# Nanobody recognition of a BglG family antiterminator

A phenylalanine on a loop, beside the nonpolar face of a helix, marked this site on the Streptococcus transcriptional antiterminator of the lichenan operon, a BglG family protein. The binder was a 125-residue nanobody, numbered here sequentially rather than by an antibody scheme. All structures and changes in binding were computed, not measured.

Target: MIGYYEINDEKLKGIDFIVSSIDLSNLIFNIPVFTVSVFLTDEELQEIKHGISHLNTSTSLRKMEDETSELSVREVFDDYFSKEAFFILSNVSKDEVLRKLVKSISKHENDQFEKRMLDMMKQREAMSSIVFGEHIAVPHPMKVVGSKHHFAVALIQDELLWDDQYPSIKIVFLMSMSIHENDGLPELTSAIVDLVDEPDLQEQMLACQSFEEFRTLFFKIKER

Starting design: DVQLVESGGGSVQAGGSLRLSCAASGKIRSSEALGWFRQAPGKEREGVAAGNRFGNYTYYADSVKGRFTVSLDNAENTVYLQMNSLKPEDTALYYCAAVRDPFNLVIGPNNVAYWGQGTQVTVSS

This is the structural model for those sequences.
């Protein structure tokens, strides 16, 4: 048992996940944290079981031992993005896009994944906006839902009304995190947000006709 | 490169207020949050507060929640820390920092891309 005020990198060495009745998400970023009620509910237990079903403890230890190793966008993109989770869409609503993106990453997940993803994404968005700049939305769940990390992408050919503040979303990056890995995820999320600084790349991405064209342009975000 | 210049430090009685400012020169990437660390004598540097450039993610250390407020002025490329109800234990050298963590504002020194020089805050009994 580590006290809340004693948490640091040294005390977390060799720990693969944390279950806590206190929200530790603002203190811990390299290890999965499950925040639970004082009485662990059946739903919370199933969430923990699902989240740890693919946990590889040796991956966490190797990552800690290789503390100077940083992965580039090029090295990790294909682990997170796929042609099957990439769409060029028009004349769609926010709900239609979100359901389509969630379904595209649900193939190897349990039967509750789509409903829980949509619910947890709604809960996250109730806290604050998930839009970056004016045109890029990054929907993601409040808690880990999937057993595997994924991104799903929609390029919107017309304008997508997201809400009163954001009437013209053009690029949607749906993100599903898992408890199993953190390899390169910060580089990918950093690139997605830095895309706000690149209006020319945004225009080129919206002119893409294939996943391979999108992939090539994504690599350019960090190559300025 | 980016330079971060703090101002607004000083001495104040317990229960008082101070407002720190940090002006950034150069281009801060959209993925970089601006925030504050502090280091008291004999202690390790700790994250205090940060906000991303879009206002949709903020961080506060538990010891300052409800007393300190971070805010950003993107037009002036400036981050502020409003410190109210100051206590002697808030006495520290306060550093402005640019932090690469746009979604999980877990503030640690290993995530800092750029540091300021620091400004001293002293709170007397």
């Amino acid at each position: 048992m580590i006290g809340y005020y004693e948490i640091n990198d040294e005390k977390l060495k060799g720990i693969d996940f944390i279950v806590s009745s206190i929200d530790l998400s603002n203190l811990i970023f390299n290890i999965p944290v499950f925040t639970v009620s004082v009485f662990l509910t059946d739903e919370e237990l199933q969430e923990i079981k699902h989240g740890i079903s693919h946990l590889n403890t040796s991956t966490s230890l190797r990552k800690m031992e290789d503390e100077t190793s940083e992965l580039s966008v090029r090295e990790v993109f294909d682990d997170y993005f796929s042609k099957e989770a990439f769409f060029i869409l028009s004349n769609v609503s926010k709900d239609e896009v979100l359901r389509k993106l969630v379904k595209s990453i649900s193939k190897h997940e349990n039967d509750q994944f789509e409903k829980r993803m949509l619910d947890m994404m709604k809960q996250r968005e109730a806290m604050s906006s998930i839009v970056f700049g004016e045109h890029i939305a990054v929907p993601h769940p409040m808690k880990v839902v999937g057993s595997k990390h994924h991104f799903a992408v929609a390029l919107i050919q017309d304008e997508l009304l997201w809400d009163d503040q954001y009437p013209s979303i053009k690029i949607v990056f749906l993100m599903s995190m898992s408890i199993h890995e953190n390899d390169g995820l910060p580089e990918l999320t950093s690139a997605i947000v830095d895309l706000v600084d690149e209006p020319d790349l945004q225009e080129q991405m919206l002119a893409c006709q294939s996943f391979e064209e999108f992939r090539t342009l994504f690599f350019k975000i960090k190559e300025r | 490169d980016v330079q971060l210049v703090e101002s607004g430090g000083g001495s104040v009685q317990a229960g008082g207020s101070l407002r720190l400012s940090c002006a950034a020169s150069g281009k801060i990437r959209s993925s970089e949050a601006l925030g504050w660390f502090r280091q008291a004598p004999g202690k390790e540097r700790e994250g205090v507060a940060a906000g991303n450039r879009f206002g949709n993610y903020t961080y506060y250390a538990d010891s300052v929640k409800g007393r300190f407020t971070v805010s950003l002025d993107n037009a002036e490329n400036t981050v502020y820390l409003q410190m109210n109800s100051l206590k002697p234990e808030d006495t520290a050298l306060y550093y402005c920092a640019a932090v690469r963590d746009p979604f999980n504002l877990v503030i640690g020194p290993n995530n800092v891309a750029y540091w300021g020089q620091g400004t001293q805050v002293t709170v007397s009994s």

That phenylalanine was the target's F132, and the helix carried T189, S190, V193, D194, V196 and D197. At the start, the binder's CDR1 lay against the helix, while CDR2 and CDR3 reached both helix and loop.

(1) With F54->S in CDR2 and F103->Y and I107->Q in CDR3, the design was predicted to be a far weaker binder than the start. Both binder phenylalanines had rested on the target's F132 and V193, whereas I107 only grazed the target. No reliable pose emerged, perhaps because one nonpolar ring was removed and the other gained a hydroxyl.

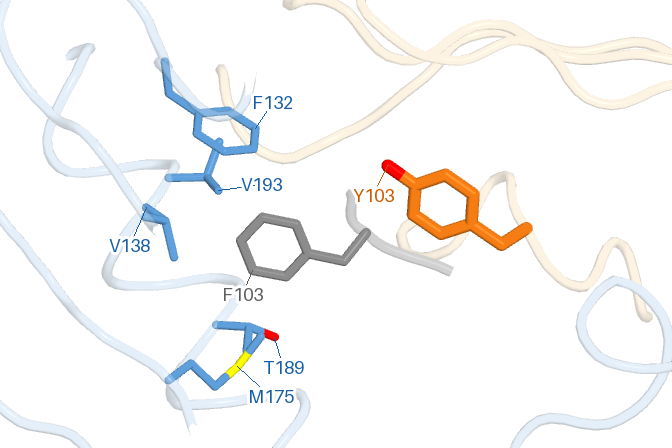
F103->Y, overlaid on the earlier pose near target F132, M175 and V193, with the old side chain gray, the new one orange and target residues blue. The close-ups each come from a single predicted structure, whose polar contacts are dashed; the text goes by what most predictions agree on, which may be fewer bonds.

(2) The form carrying F54->E and F103->D was predicted to perform far worse than the start, and could not be placed with confidence. Both mutations put carboxylates where rings had met nonpolar surface, and burying those charges would probably be costly.

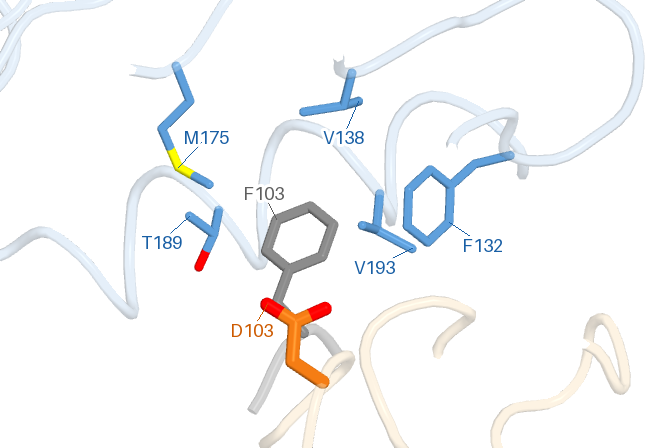
F103->D, overlaid on the earlier pose near target F132, V138 and M175.

(3) With R100->Q, L105->F and N110->F in CDR3, the binder was expected to underperform the start by a wide margin. R100 had sat near the target's like-charged K222, L105 had brushed the target's N26, and N110 had no steady partner. These sparse contacts did not explain the loss of a dependable pose.

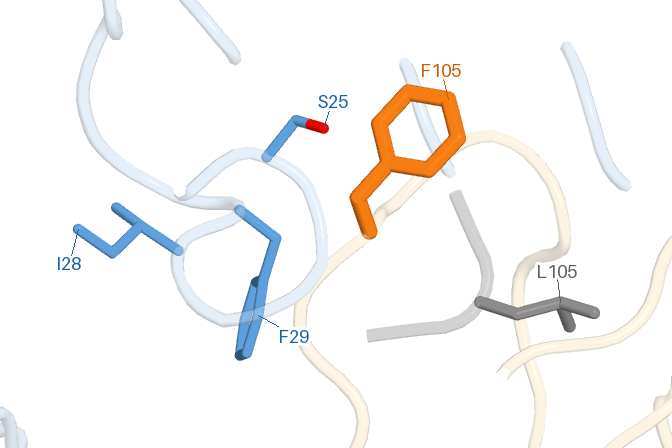
L105->F, overlaid on the earlier pose near target S25, I28 and F29.

(4) The predicted affinity conferred by Y57->W in CDR2 and V106->Y in CDR3 trailed far behind that of the start, and the pose was uncertain. Y57 had hydrogen-bonded to the target's R124 and H140, and V106 had leaned on its N26. Losing the Y57 hydroxyl or adding bulk at either position could have been responsible.

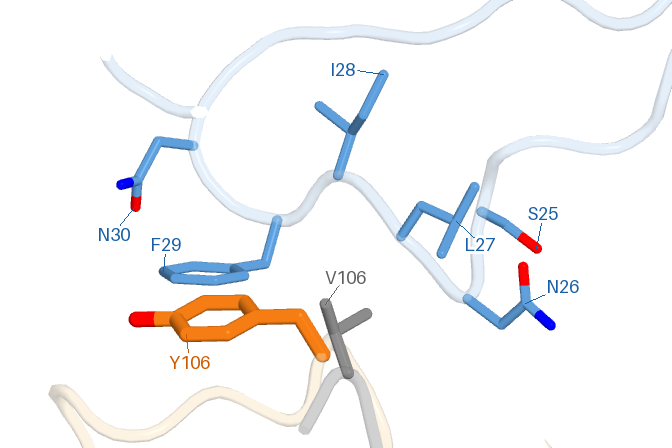
V106->Y, overlaid on the earlier pose near target N26, L27 and F29.

(5) According to the prediction, S31->M in CDR1, with Y57->Q and F103->L, made the binder far worse than the start at holding the target. No trustworthy pose remained. The mutations removed the serine hydroxyl that had bonded to the target's S190 and D194, along with two contacting rings, so the blame could not be assigned.

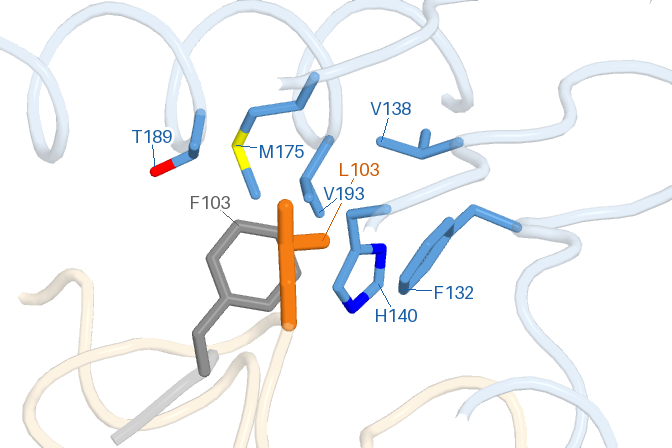
F103->L near target F132, V138, H140 and M175.

(6) After S31->Y and, in CDR2, Y59->P, the computed affinity was far lower than at the start, with no settled pose. Tyrosine may have been too large for the serine's place against the helix. Proline removed a ring that had touched the target's N26 and may also have strained the binder's backbone.

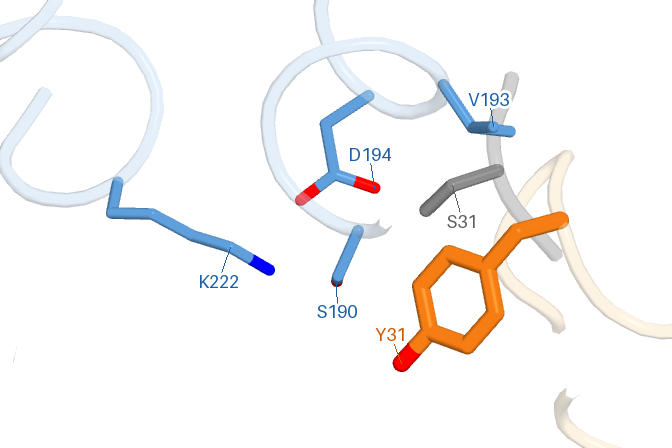
S31->Y near target S190, V193 and D194.

(7) The design with E32->Y in CDR1 and F103->L was predicted to be a weaker binder than the start, which remained the best design so far. Position 32 had no steady contact in either form. In a shifted pose, L103 kept the target's F132, M175 and T189 but lost V138 and V193, and the binder's S30 also left V193. Leucine probably filled this nonpolar patch less completely.

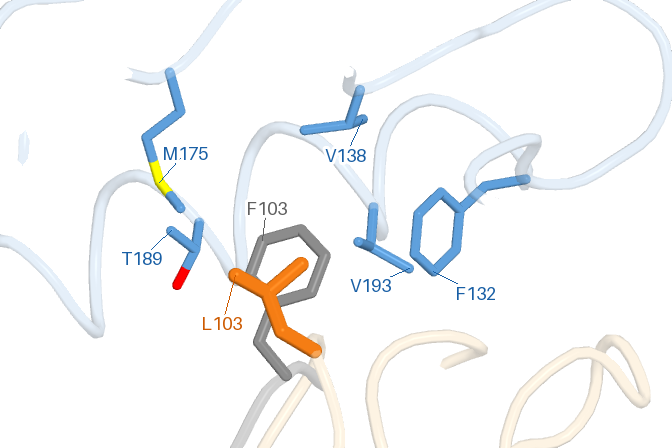
F103->L near target F132, M175, T189 and V193.

(8) The form with S30->A in CDR1 and D101->N in CDR3 was predicted to perform better than the start and became the best design so far. A30 stayed on the target's V193 but gave up the serine's hydrogen bonds to D197. As the pose shifted, the binder's R53 formed a salt bridge with D197, and its Y57 reached F132. That exchange of partners may have helped, although position 101, without steady contact either way, could have contributed indirectly.

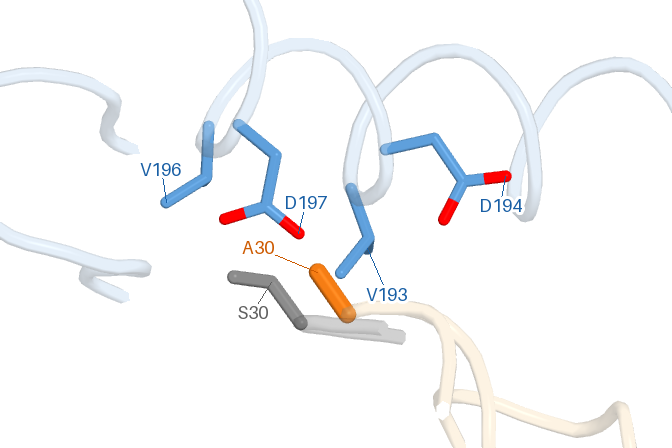
S30->A near target V193, D194 and D197.

(9) With S31->K and, in CDR3, P102->T, the binder was predicted to fall far short of the best design so far. K31 traded the serine's hydrogen bonds for a salt bridge to the target's D194, but approached its positive K222. T102 lost the proline's contact with the target's V193, and the binder's F54 also slipped off that valine. The new ion pair apparently could not repay these costs.

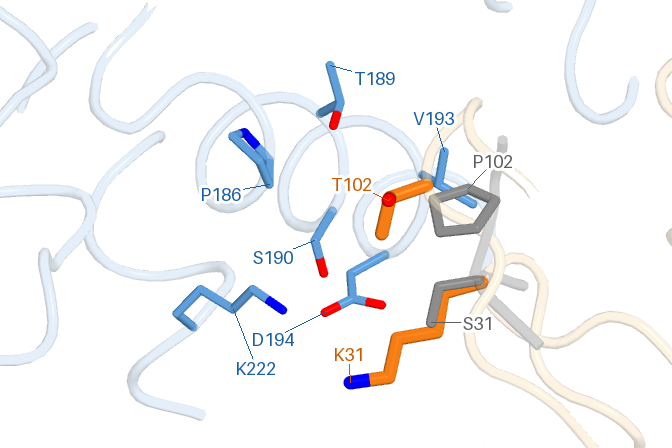
S31->K and P102->T near target S190, V193, D194 and K222, with the old binder overlaid on the new pose.

(10) The modelled affinity conferred by A30->S and P102->F trailed that of the best design so far. Serine regained its hydrogen bonds to the target's D197 while the salt bridge from the binder's R53 disappeared, suggesting competition for one carboxylate. F102 also failed to keep the proline's contact with the target's V193, so either mutation could have mattered.

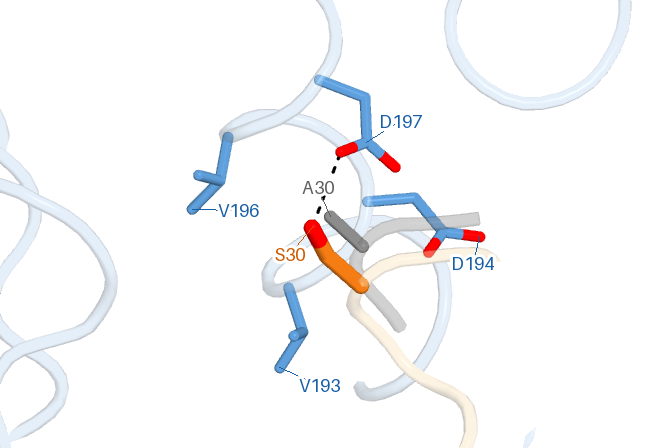
A30->S near target V193, V196 and D197.

(11) By prediction, F54->R and R100->Y made the binder far worse at holding the target than the best design so far, and left its placement unresolved. R100 had no steady contact by then, but F54 had covered the target's F132, G133, V193 and V196. That surface was probably a poor home for a charged side chain.

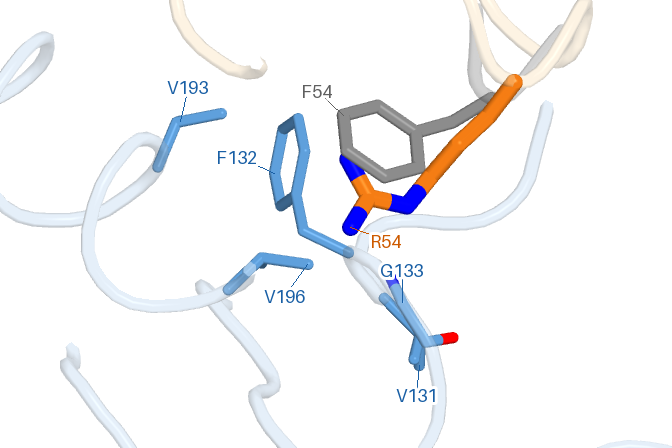
F54->R, overlaid on the earlier pose near target F132, G133, V193 and V196.

(12) After N104->T and L105->Q in CDR3, the predicted affinity was higher than that of the best design so far, and both mutations were kept. The pose shifted, but neither position touched the target steadily before or after, so the contacts did not explain the gain.

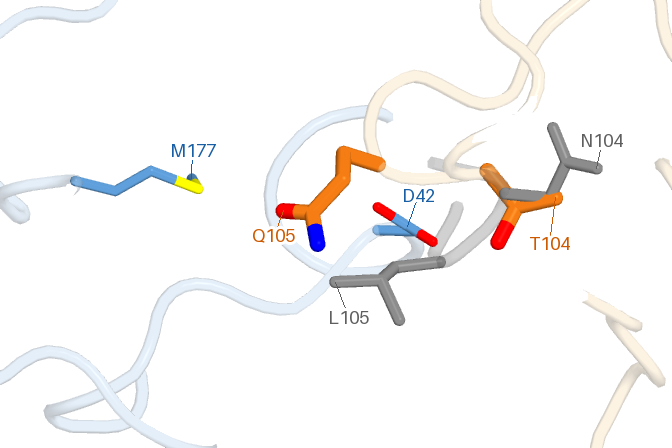
N104->T and L105->Q with target D42 and M177, the old binder overlaid on the new pose.

(13) The design with F54->W, P102->F and F103->L was predicted to be a stronger binder than the best design so far, and replaced it. W54 kept the same partners with a larger ring. In a shifted pose, L103 retained only the target's M175 and T189, while F102 covered its F132 and V193. The binder's S31 lost its hydrogen bond to S190. P102->F and F103->L had each appeared in poorer designs; together, the smaller leucine may have made room for the neighbouring ring, though no mutation's share was isolated.

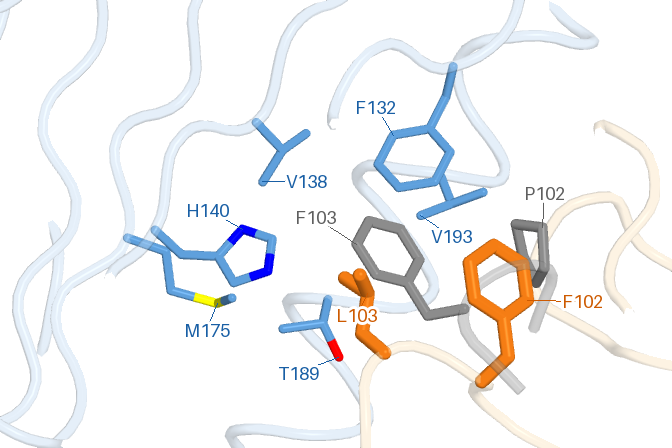
P102->F and F103->L near target F132, M175, T189 and V193.

(14) The form with T104->Y and V106->Y was predicted to perform far worse than the best design so far. Y104 gained the target's L185 and P186, while Y106 lost the valine's faint touch on its L27. The pose moved and the binder's F102 came away from F132 and V193, suggesting that peripheral packing had been gained at the expense of central packing.

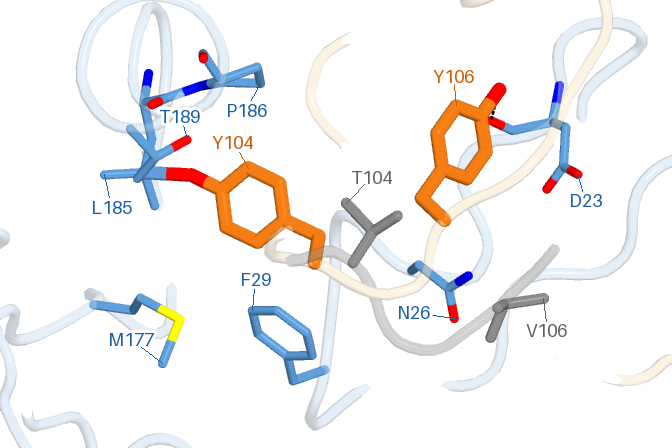
T104->Y and V106->Y with target N26, L185 and P186.

(15) With N52->D in CDR2 and V106->D in place, the binder was predicted to roughly match the best design so far, and neither mutation was kept. Despite a shift in pose, position 52 still skimmed the target's F132, while position 106 lost its slight contact with L27. Such marginal positions may have left the new charges exposed to water.

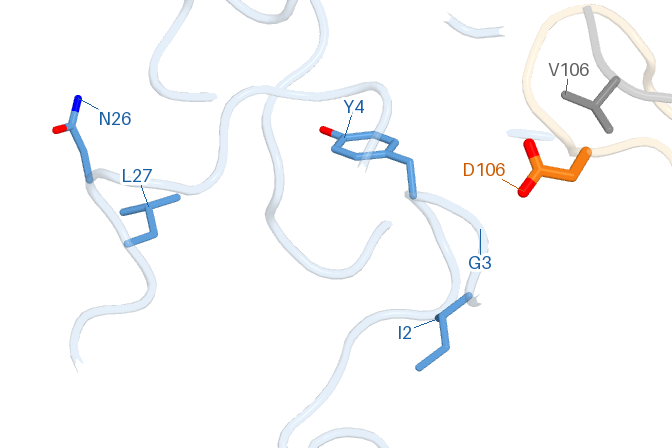
V106->D with target Y4, N26 and L27.

The best design overall was design 13, predicted to bind far better than the start. It carried S30->A, F54->W, D101->N, P102->F, F103->L, N104->T and L105->Q.

Final design: DVQLVESGGGSVQAGGSLRLSCAASGKIRASEALGWFRQAPGKEREGVAAGNRWGNYTYYADSVKGRFTVSLDNAENTVYLQMNSLKPEDTALYYCAAVRNFLTQVIGPNNVAYWGQGTQVTVSS

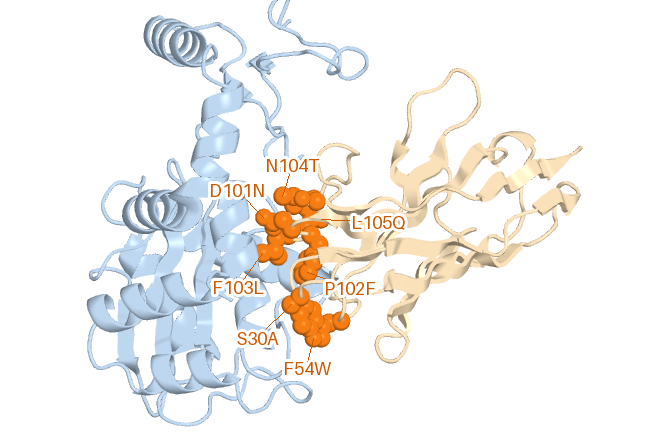
The final complex, with the target pale blue, the binder pale orange and side chains that differ from the start as orange spheres.

The predictions favored a binder that covered the target's F132 and V193 with aromatic rings, best supplied by W54 and F102, with a nonpolar L103 against the target's M175 and T189. Around this core they favored polar partners: a small, hydrogen-bonding S31 at the target's D194, Y57 at its R124 and H140, and R53 at its D197, with alanine at binder position 30. The binder's R29, paired with D194, and N56, bonded to the target's loop backbone, also carried the interface but were never varied. Designs with serine or a charge at 54, a large side chain at 31, a replacement for Y57, or tyrosine at 106 were all disfavored, although each of these mutations came with others.